Student: The target is ubiquitin-like protein 4A from jawed vertebrates. Where does the binder sit on it?

Tutor: This three-helix minibinder spans the strands and loops of the ubiquitin-like domain and the helical region that follows. All structures and binding effects here are computed, not measured, and may be mistaken.

Student: The target sequence is: MQLTVKALKGKEAHIQVSEGDTVLAVKRLVEEKLQVPVSQQRLLFRGKSLADEHCLSHYSIGPGSRLNLMVKDQVAPEGHSGNNTAWKSLSVILRKHFSPADAERVLEYVQKDYERSLSLLSLDDIERLATRILHPQYSEAADLGFLD

The binder starts as: SLPGESPRERRRRILEVVVLSSRTAVKVIRRFGPRSPDEFAEDLLMFKAYLGGISPDDYEEAFRLFRKAFRRLLAQ

Co-folded model of the target and the binder:
């Protein structure tokens, strides 16, 4: 079966595996294709970290599944020089989801939305927004598992 | 986690990424209509988590909270 491994900056690797393969075997293929040492890899499926010793079937990973790759020992995001490089990687990502014309418009929209949020929102504002969204007055009902 | 970061500081940093990413994802989905909204939202979260300095260890919690926030905002 073929899996897609999504790394940062819009990079992807397509790997051929079997459901009985271990997560470690997948990491070795990812090391070969993306040049990230196995010891530095964190693979995730639907936000869950994958343990090296388990088979892919343990996590219900099937044909066409998308995995995320994060690097354990990666330094903090690139400082000020990284602003253009980071936004170029978003452009690559957006072209997978939108037409070329819309991808350009979305990029500008996301950049402006990000800049406005950084200038206008305090940490207290963020916590108030988080409470409204995640824990409204009826959050106990929402947390009963009926949404899973 | 960052060195010397308190549990509250860590939570605030994660919540900032979650809140901003989920709100932006819903706005973009409604305005521009990506081909695969859920895949777009996940890709946007991963990008924003990188931009916000979310370590791999913290990403699981950020993703769980993001999925809850995104679903709730999209349903409104």
């Amino acid at each position: 079966m073929q899996l897609t491994v999504k790394a940062l900056k819009g990079k992807e690797a397509h790997i051929q595996v079997s459901e009985g393969d271990t997560v470690l075997a997948v990491k070795r293929l990812v090391e070969e294709k993306l040049q990230v040492p196995v010891s530095q890899q964190r693979l995730l499926f639907r936000g869950k970290s994958l343990a090296d010793e388990h088979c892919l079937s343990h996590y219900s990973i099937g044909p066409g599944s998308r995995l995320n790759l994060m690097v354990k020992d990666q330094v903090a995001p690139e400082g000020h020089s990284g602003n253009n490089t980071a936004w170029k990687s978003l452009s690559v990502i957006l072209r997978k989801h939108f037409s070329p014309a819309d991808a350009e418009r979305v990029l500008e929209y996301v950049q402006k939305d990000y800049e406005r949020s950084l200038s206008l929102l305090s940490l207290d504002d963020i916590e108030r927004l988080a409470t409204r969204i995640l824990h409204p007055q009826y959050s106990e009902a929402a947390d009963l598992g009926f949404l899973d | 986690s960052l060195p010397g970061e308190s549990p509250r500081e860590r939570r605030r940093r994660i919540l900032e990424v979650v809140v901003l990413s989920s709100r932006t994802a819903v706005k973009v989905i409604r305005r521009f209509g990506p081909r695969s909204p859920d895949e777009f939202a996940e890709d946007l979260l991963m990008f924003k988590a990188y931009l916000g300095g979310i370590s791999p260890d913290d990403y699981e919690e950020a993703f769980r909270l993001f999925r809850k926030a995104f679903r709730r905002l999209l349903a409104q």

What does Arg35→Glu + Glu60→Trp do? The binder's loop residue Arg35 hydrogen-bonds to the backbone of target Lys96 and His97, while Glu60 in helix 3 touches target Lys48 and bonds to Ser49.

Tutor: The variant ranks about level with the start, which stays the current lead. Glu35 only grazes His97, and Trp60 lies against Gly47 and Lys48. The lost hydrogen bonds may be dispensable, or offset by the new packing.

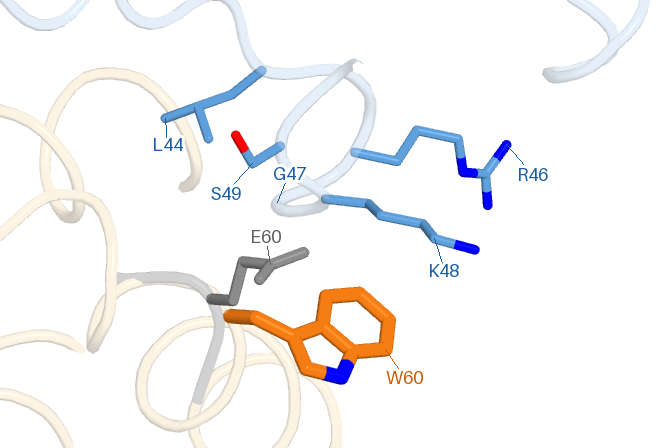
Glu60→Trp near target Gly47, Lys48 and Ser49, with the old side chain gray, the new one orange and target residues blue. These views use one predicted model apiece and draw its polar contacts as dashes; the text goes by what most predictions agree on, which may be fewer bonds.

Student: And Phe63→Tyr? Phe63 in helix 3 rests on the target's Arg46–Gly47 loop.

Tutor: Computed binding goes up, making this the current lead. Tyr63 touches the same residues, so the contacts don't explain the gain. Its hydroxyl may suit this polar loop.

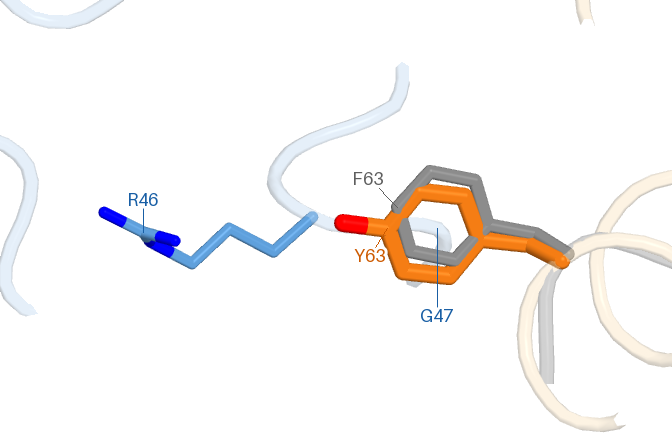
Phe63→Tyr beside target Arg46 and Gly47.

Student: What about Glu42→Asp + Tyr63→Phe? Glu42 in helix 2 brushes target Arg66, and Tyr63 covers that loop.

Tutor: It ranks lower. The shorter Asp42 finds no stable partner, and Phe63 keeps the loop contacts. Undoing the tyrosine probably accounts for at least part of the drop.

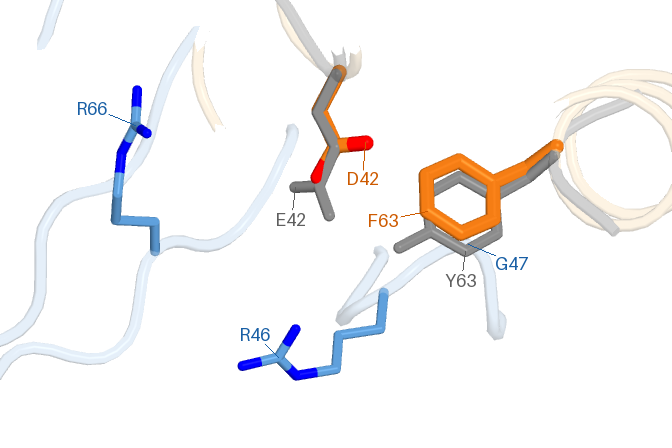
Tyr63→Phe + Glu42→Asp with target Arg46, Gly47 and Arg66.

Student: Next is Glu16→Arg + Lys48→Tyr. Glu16 in helix 1 skims target Leu118, Leu123 and Ile126; the binder's Lys48 in helix 2 hardly reaches target Val110 and Tyr114.

Tutor: This variant is superior by the score and becomes the current lead. Arg16 settles against Leu123 and Ile126, and Tyr48 against Val110 and Tyr114. The binder's Leu20 also gains target Tyr114 and Ser117, and its Leu51 gains Trp87. A long arginine stem and an aromatic ring plausibly cover this hydrophobic surface better, though their shares can't be separated.

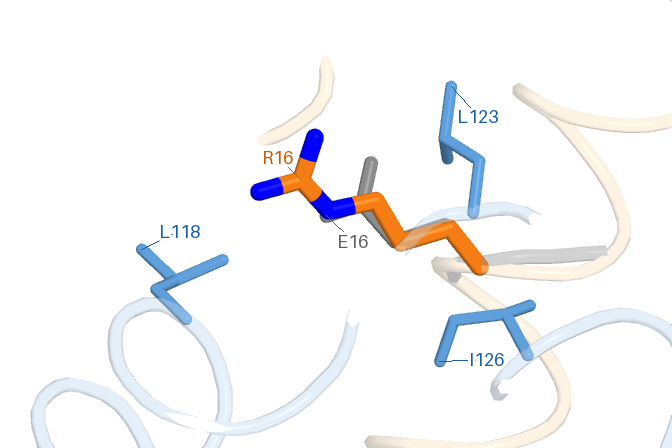
Glu16→Arg near target Leu118, Leu123 and Ile126.

Student: How does Glu39→Leu fare? Glu39 in helix 2 forms a salt bridge with target Arg66.

Tutor: It is predicted to be harmless but no help, so the current lead stands. Leu39 still leans on Arg66, suggesting that packing can stand in for the charge pair.

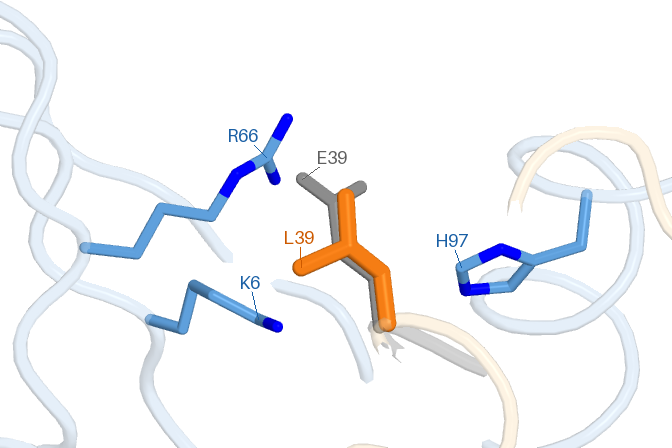
Glu39→Leu near target Lys6, Arg66 and His97.

Student: And Glu60→Arg? In the current lead, Glu60 lies against target Lys48.

Tutor: Computed binding goes down. Arg60 touches Gly47 and Lys48, but puts its positive charge close to the lysine's. Repulsion is a likely cause, since uncharged tryptophan was tolerated in the earlier pair.

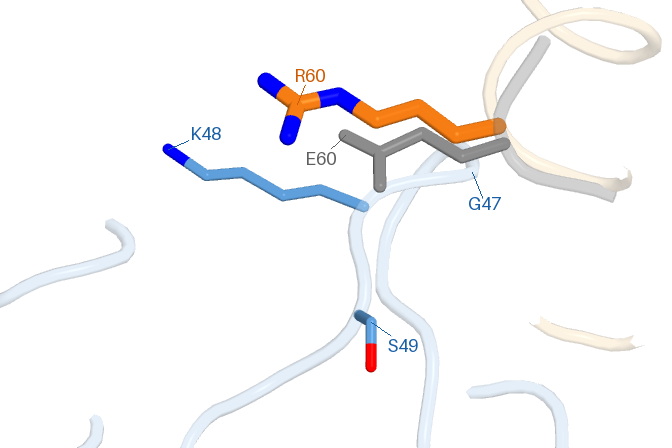
Glu60→Arg beside target Gly47, Lys48 and Ser49.

Student: What of Leu15→Arg + Lys27→Arg, both in helix 1? Leu15 touches target Ala130; Lys27 rests on target Tyr109 and pairs with Asp113.

Tutor: The ranking hardly moves, and neither is kept. Arg27 does what lysine did. Arg15 adds a salt bridge to Glu127 and a hydrogen bond to Thr131, but the binder's Arg8 loses its own bridge to Glu127, so this may be merely a trade.

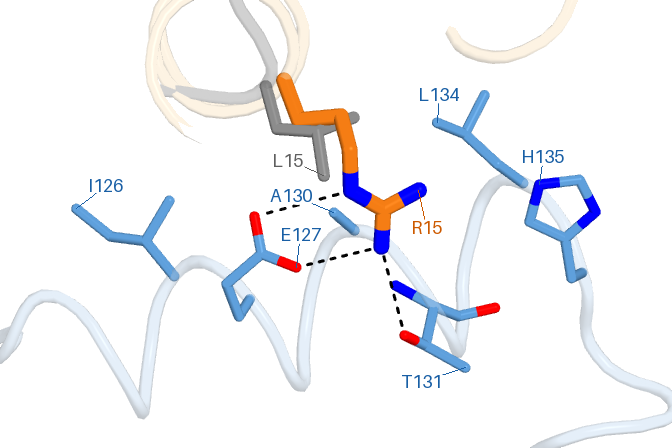
Leu15→Arg near target Glu127, Ala130 and Thr131.

Student: Now Tyr50→Phe + Tyr63→Met. Tyr50 in helix 2 contacts target Leu8 and Pro77, and Tyr63 sits on Arg46 and Gly47.

Tutor: That is inferior by the score. Phe50 keeps its partners and adds Lys9 and Ala76, while Met63 retains only Gly47. Losing the ring over Arg46 may be the cost, but neither mutation is isolated.

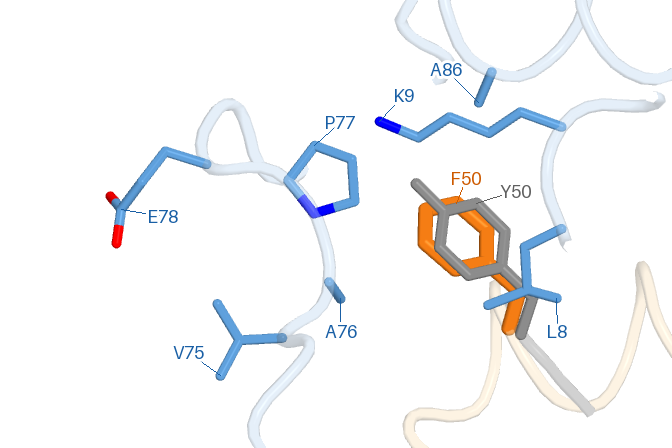
Tyr50→Phe among target Leu8, Lys9, Ala76 and Pro77.

Student: What happens with Met46→Phe + Arg72→Thr? Met46 in helix 2 touches target Ala7, Leu8 and Asn68. Arg72 in helix 3 hydrogen-bonds to the backbone of target Ile133 and Leu134.

Tutor: The pair is predicted to be helpful and gives the new current lead. Phe46 keeps methionine's partners and reaches Met70, Thr72 rests on Ile133, and the binder's Glu42 now forms a salt bridge with target Arg66. A broad ring may cover the strands better, although the credit belongs to the pair.

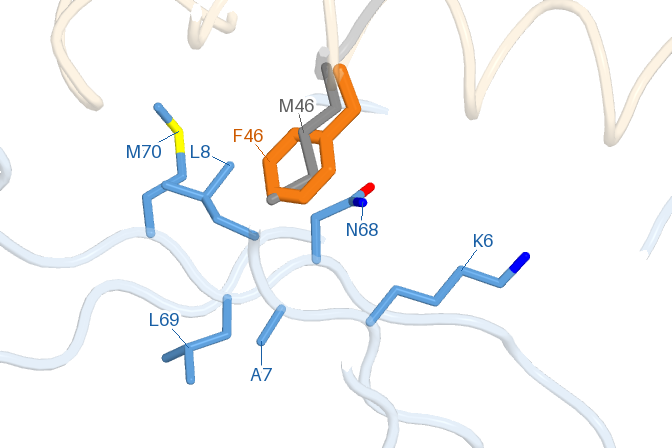
Met46→Phe against target Ala7, Leu8, Asn68 and Met70.

Student: And Arg16→Glu + Glu42→Arg? Arg16 lies on target Leu123 and Ile126, and Glu42 has that bridge to Arg66.

Tutor: Computed binding falls sharply. Glu16 only skims the hydrophobic patch, and Arg42 has no lasting target contact. Lost packing and a positive charge placed near Arg66 could both contribute.

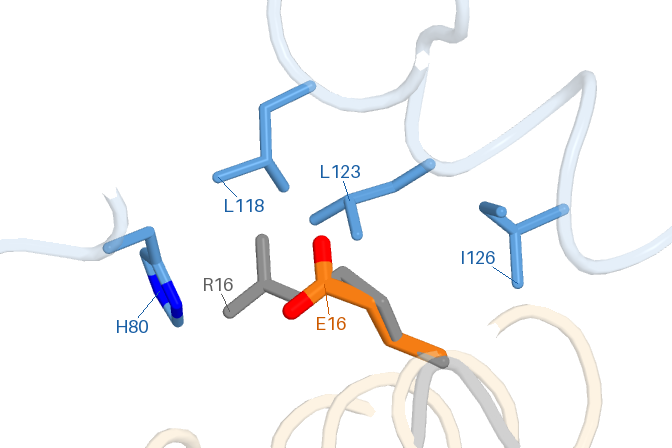
Arg16→Glu near target Leu118, Leu123 and Ile126.

Student: How about Arg35→Tyr + Tyr63→Gln? Arg35 contacts and hydrogen-bonds to target His97 and Phe98, while Tyr63 covers Arg46 and Gly47.

Tutor: The variant ranks lower. Tyr35 keeps most of those contacts and bonds to the Ser99 backbone. Gln63 swaps the ring's packing for a hydrogen bond to the Gly47 backbone, which makes it the likelier cause, though that is an inference.

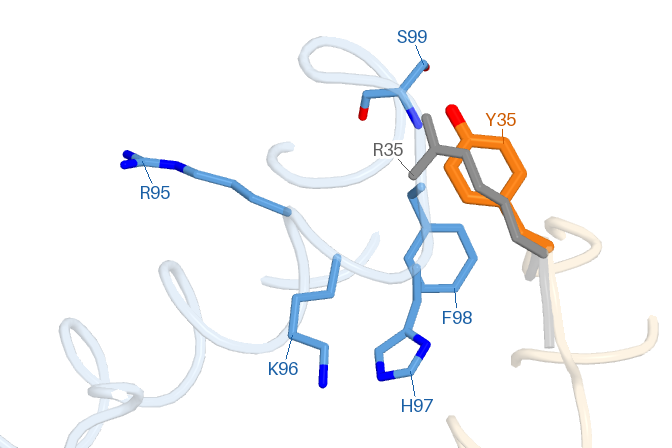
Arg35→Tyr beside target His97, Phe98 and Ser99.

Student: Then Phe46→Ile + Leu73→Lys? Phe46 spans target Ala7, Leu8, Asn68 and Met70, and Leu73 in helix 3 touches target Ile133.

Tutor: Together they are predicted to be harmful. Lys73 keeps Ile133 and adds a salt bridge to Asp148, but Ile46 holds only Asn68. The shorter, branched side chain seems unable to reach across the strands.

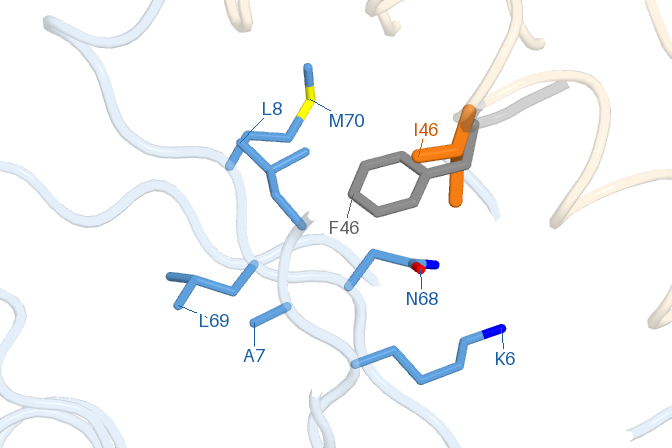
Phe46→Ile near target Ala7, Leu8, Asn68 and Met70.

Student: What about Phe46→Ile + Ala69→Asp? Phe46 has those same partners, and Ala69 in helix 3 grazes target Ile133 and Leu134.

Tutor: This too is inferior by the score. Ile46 again keeps only Asn68, and Asp69 presses a charge against the hydrophobic Ile133 and Leu134. The shared isoleucine points to position 46, though it never appears alone.

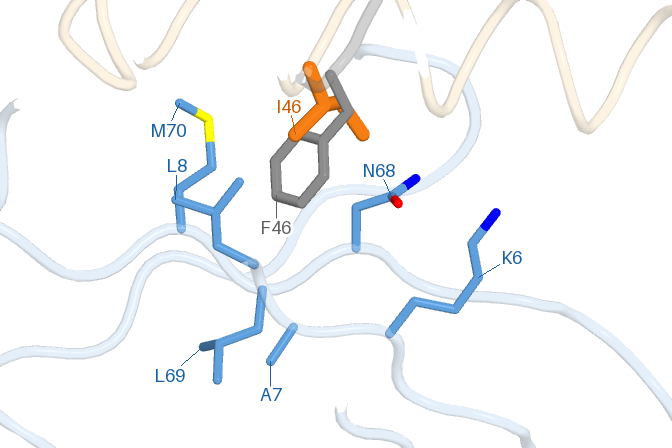
Phe46→Ile with target Lys6, Ala7, Leu8, Asn68 and Met70.

Student: And Glu42→Tyr by itself? Glu42 pairs with target Arg66.

Tutor: Computed binding is essentially unchanged, and the current lead stays. Tyr42 gives up the bridge and just brushes target Phe146 and Leu147. That bridge appears optional, so its loss alone is unlikely to explain the steep fall with Arg16→Glu + Glu42→Arg.

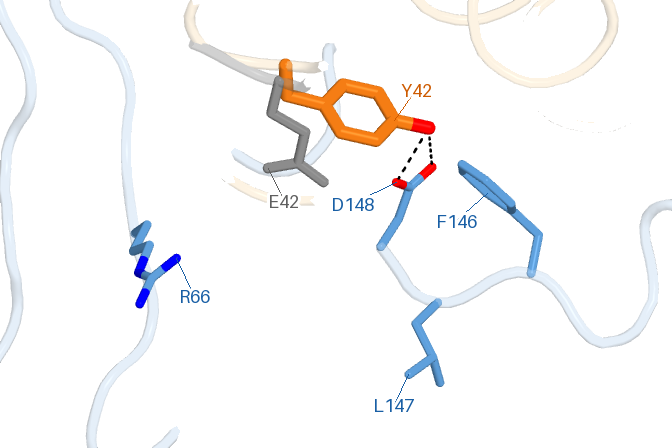
Glu42→Tyr near target Arg66, Phe146 and Leu147.

Student: What does Asp43→Asn do? Asp43 in helix 2 forms a salt bridge with target Lys6, bonds to His97 and touches Ile93.

Tutor: It ranks lower. Asn43 keeps these partners, but the Lys6 salt bridge becomes a neutral hydrogen bond. With the shape nearly identical, the missing charge is the probable reason.

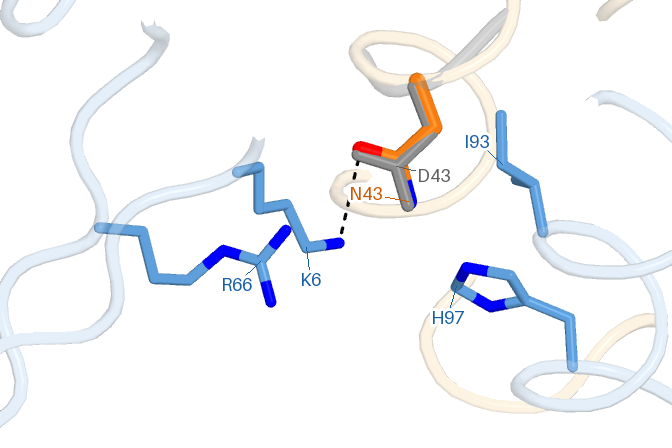
Asp43→Asn among target Lys6, Ile93 and His97.

Student: And Leu15→Ile + Glu39→Tyr? Leu15 touches target Ala130, and Glu39 pairs with Arg66.

Tutor: They are about even with the current lead and aren't adopted. Ile15 makes only glancing contact with Ile126, Ala130 and Leu134, while Tyr39 lies against Arg66 without a salt bridge. Both positions again look tolerant.

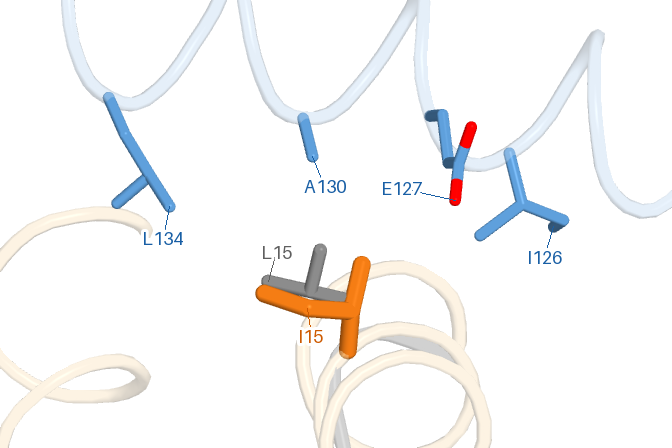
Leu15→Ile near target Ile126, Ala130 and Leu134.

Student: How does Tyr63→Leu compare? Tyr63 still rests on target Arg46 and Gly47.

Tutor: It is predicted to be very harmful. Leu63 loses Arg46 and scarcely reaches Gly47, and other contacts go too, including binder Phe46 with target Ala7. Hydrophobicity alone seems insufficient; a flat ring probably lies better along an arginine and a glycine's exposed backbone.

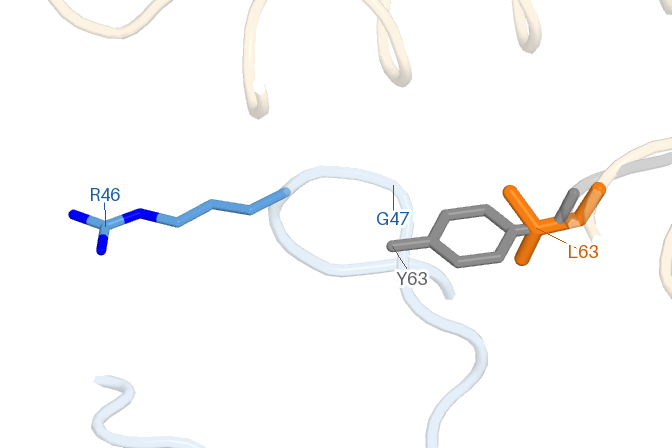
Tyr63→Leu beside target Arg46 and Gly47.

Student: Which design is best overall?

Tutor: The one carrying Glu16→Arg + Met46→Phe + Lys48→Tyr + Phe63→Tyr + Arg72→Thr. It ranks far above the start, with a confidently predicted interface.

Its sequence is: SLPGESPRERRRRILRVVVLSSRTAVKVIRRFGPRSPDEFAEDLLFFYAYLGGISPDDYEEAYRLFRKAFRTLLAQ

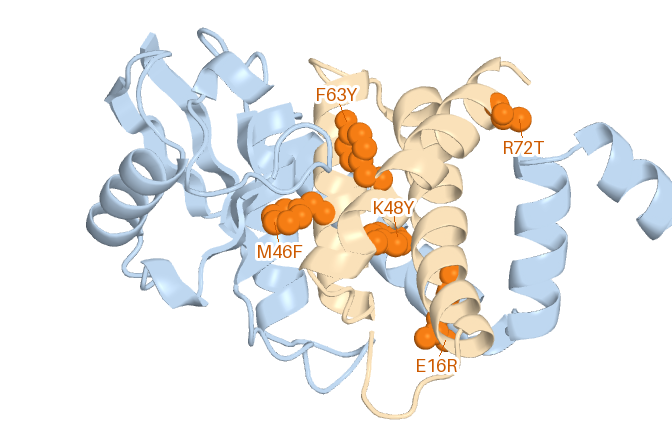
The final complex, with the target pale blue, the binder pale orange and side chains that differ from the start as orange spheres.

Student: So what does this target want from a binder?

Tutor: On the ubiquitin-like domain, the predictions favor tyrosine at binder position 63 over the target's Arg46–Gly47 loop, and a negative charge at 43 facing target Lys6. Single mutations support both. Paired mutations point to phenylalanine at 46 across the strands, kept along with Thr72, and to Arg16 and Tyr48 on the hydrophobic faces of the target's helices.

The modelled interface also rests on binder residues that were never varied. Val28, Phe32 and Phe40 gather around target Phe98, Phe47 meets Trp87 and Leu90, and Arg8 and Arg12 pair with Asp124 and Glu127.

Binder positions 15, 39 and 42 allow some freedom, and the salt bridges to target Arg66 look expendable. The predictions argue against a non-aromatic residue at 63, a neutral amide at 43, a positive charge at 60 beside target Lys48 and, less certainly, isoleucine at 46 or the combination of Glu16 with Arg42.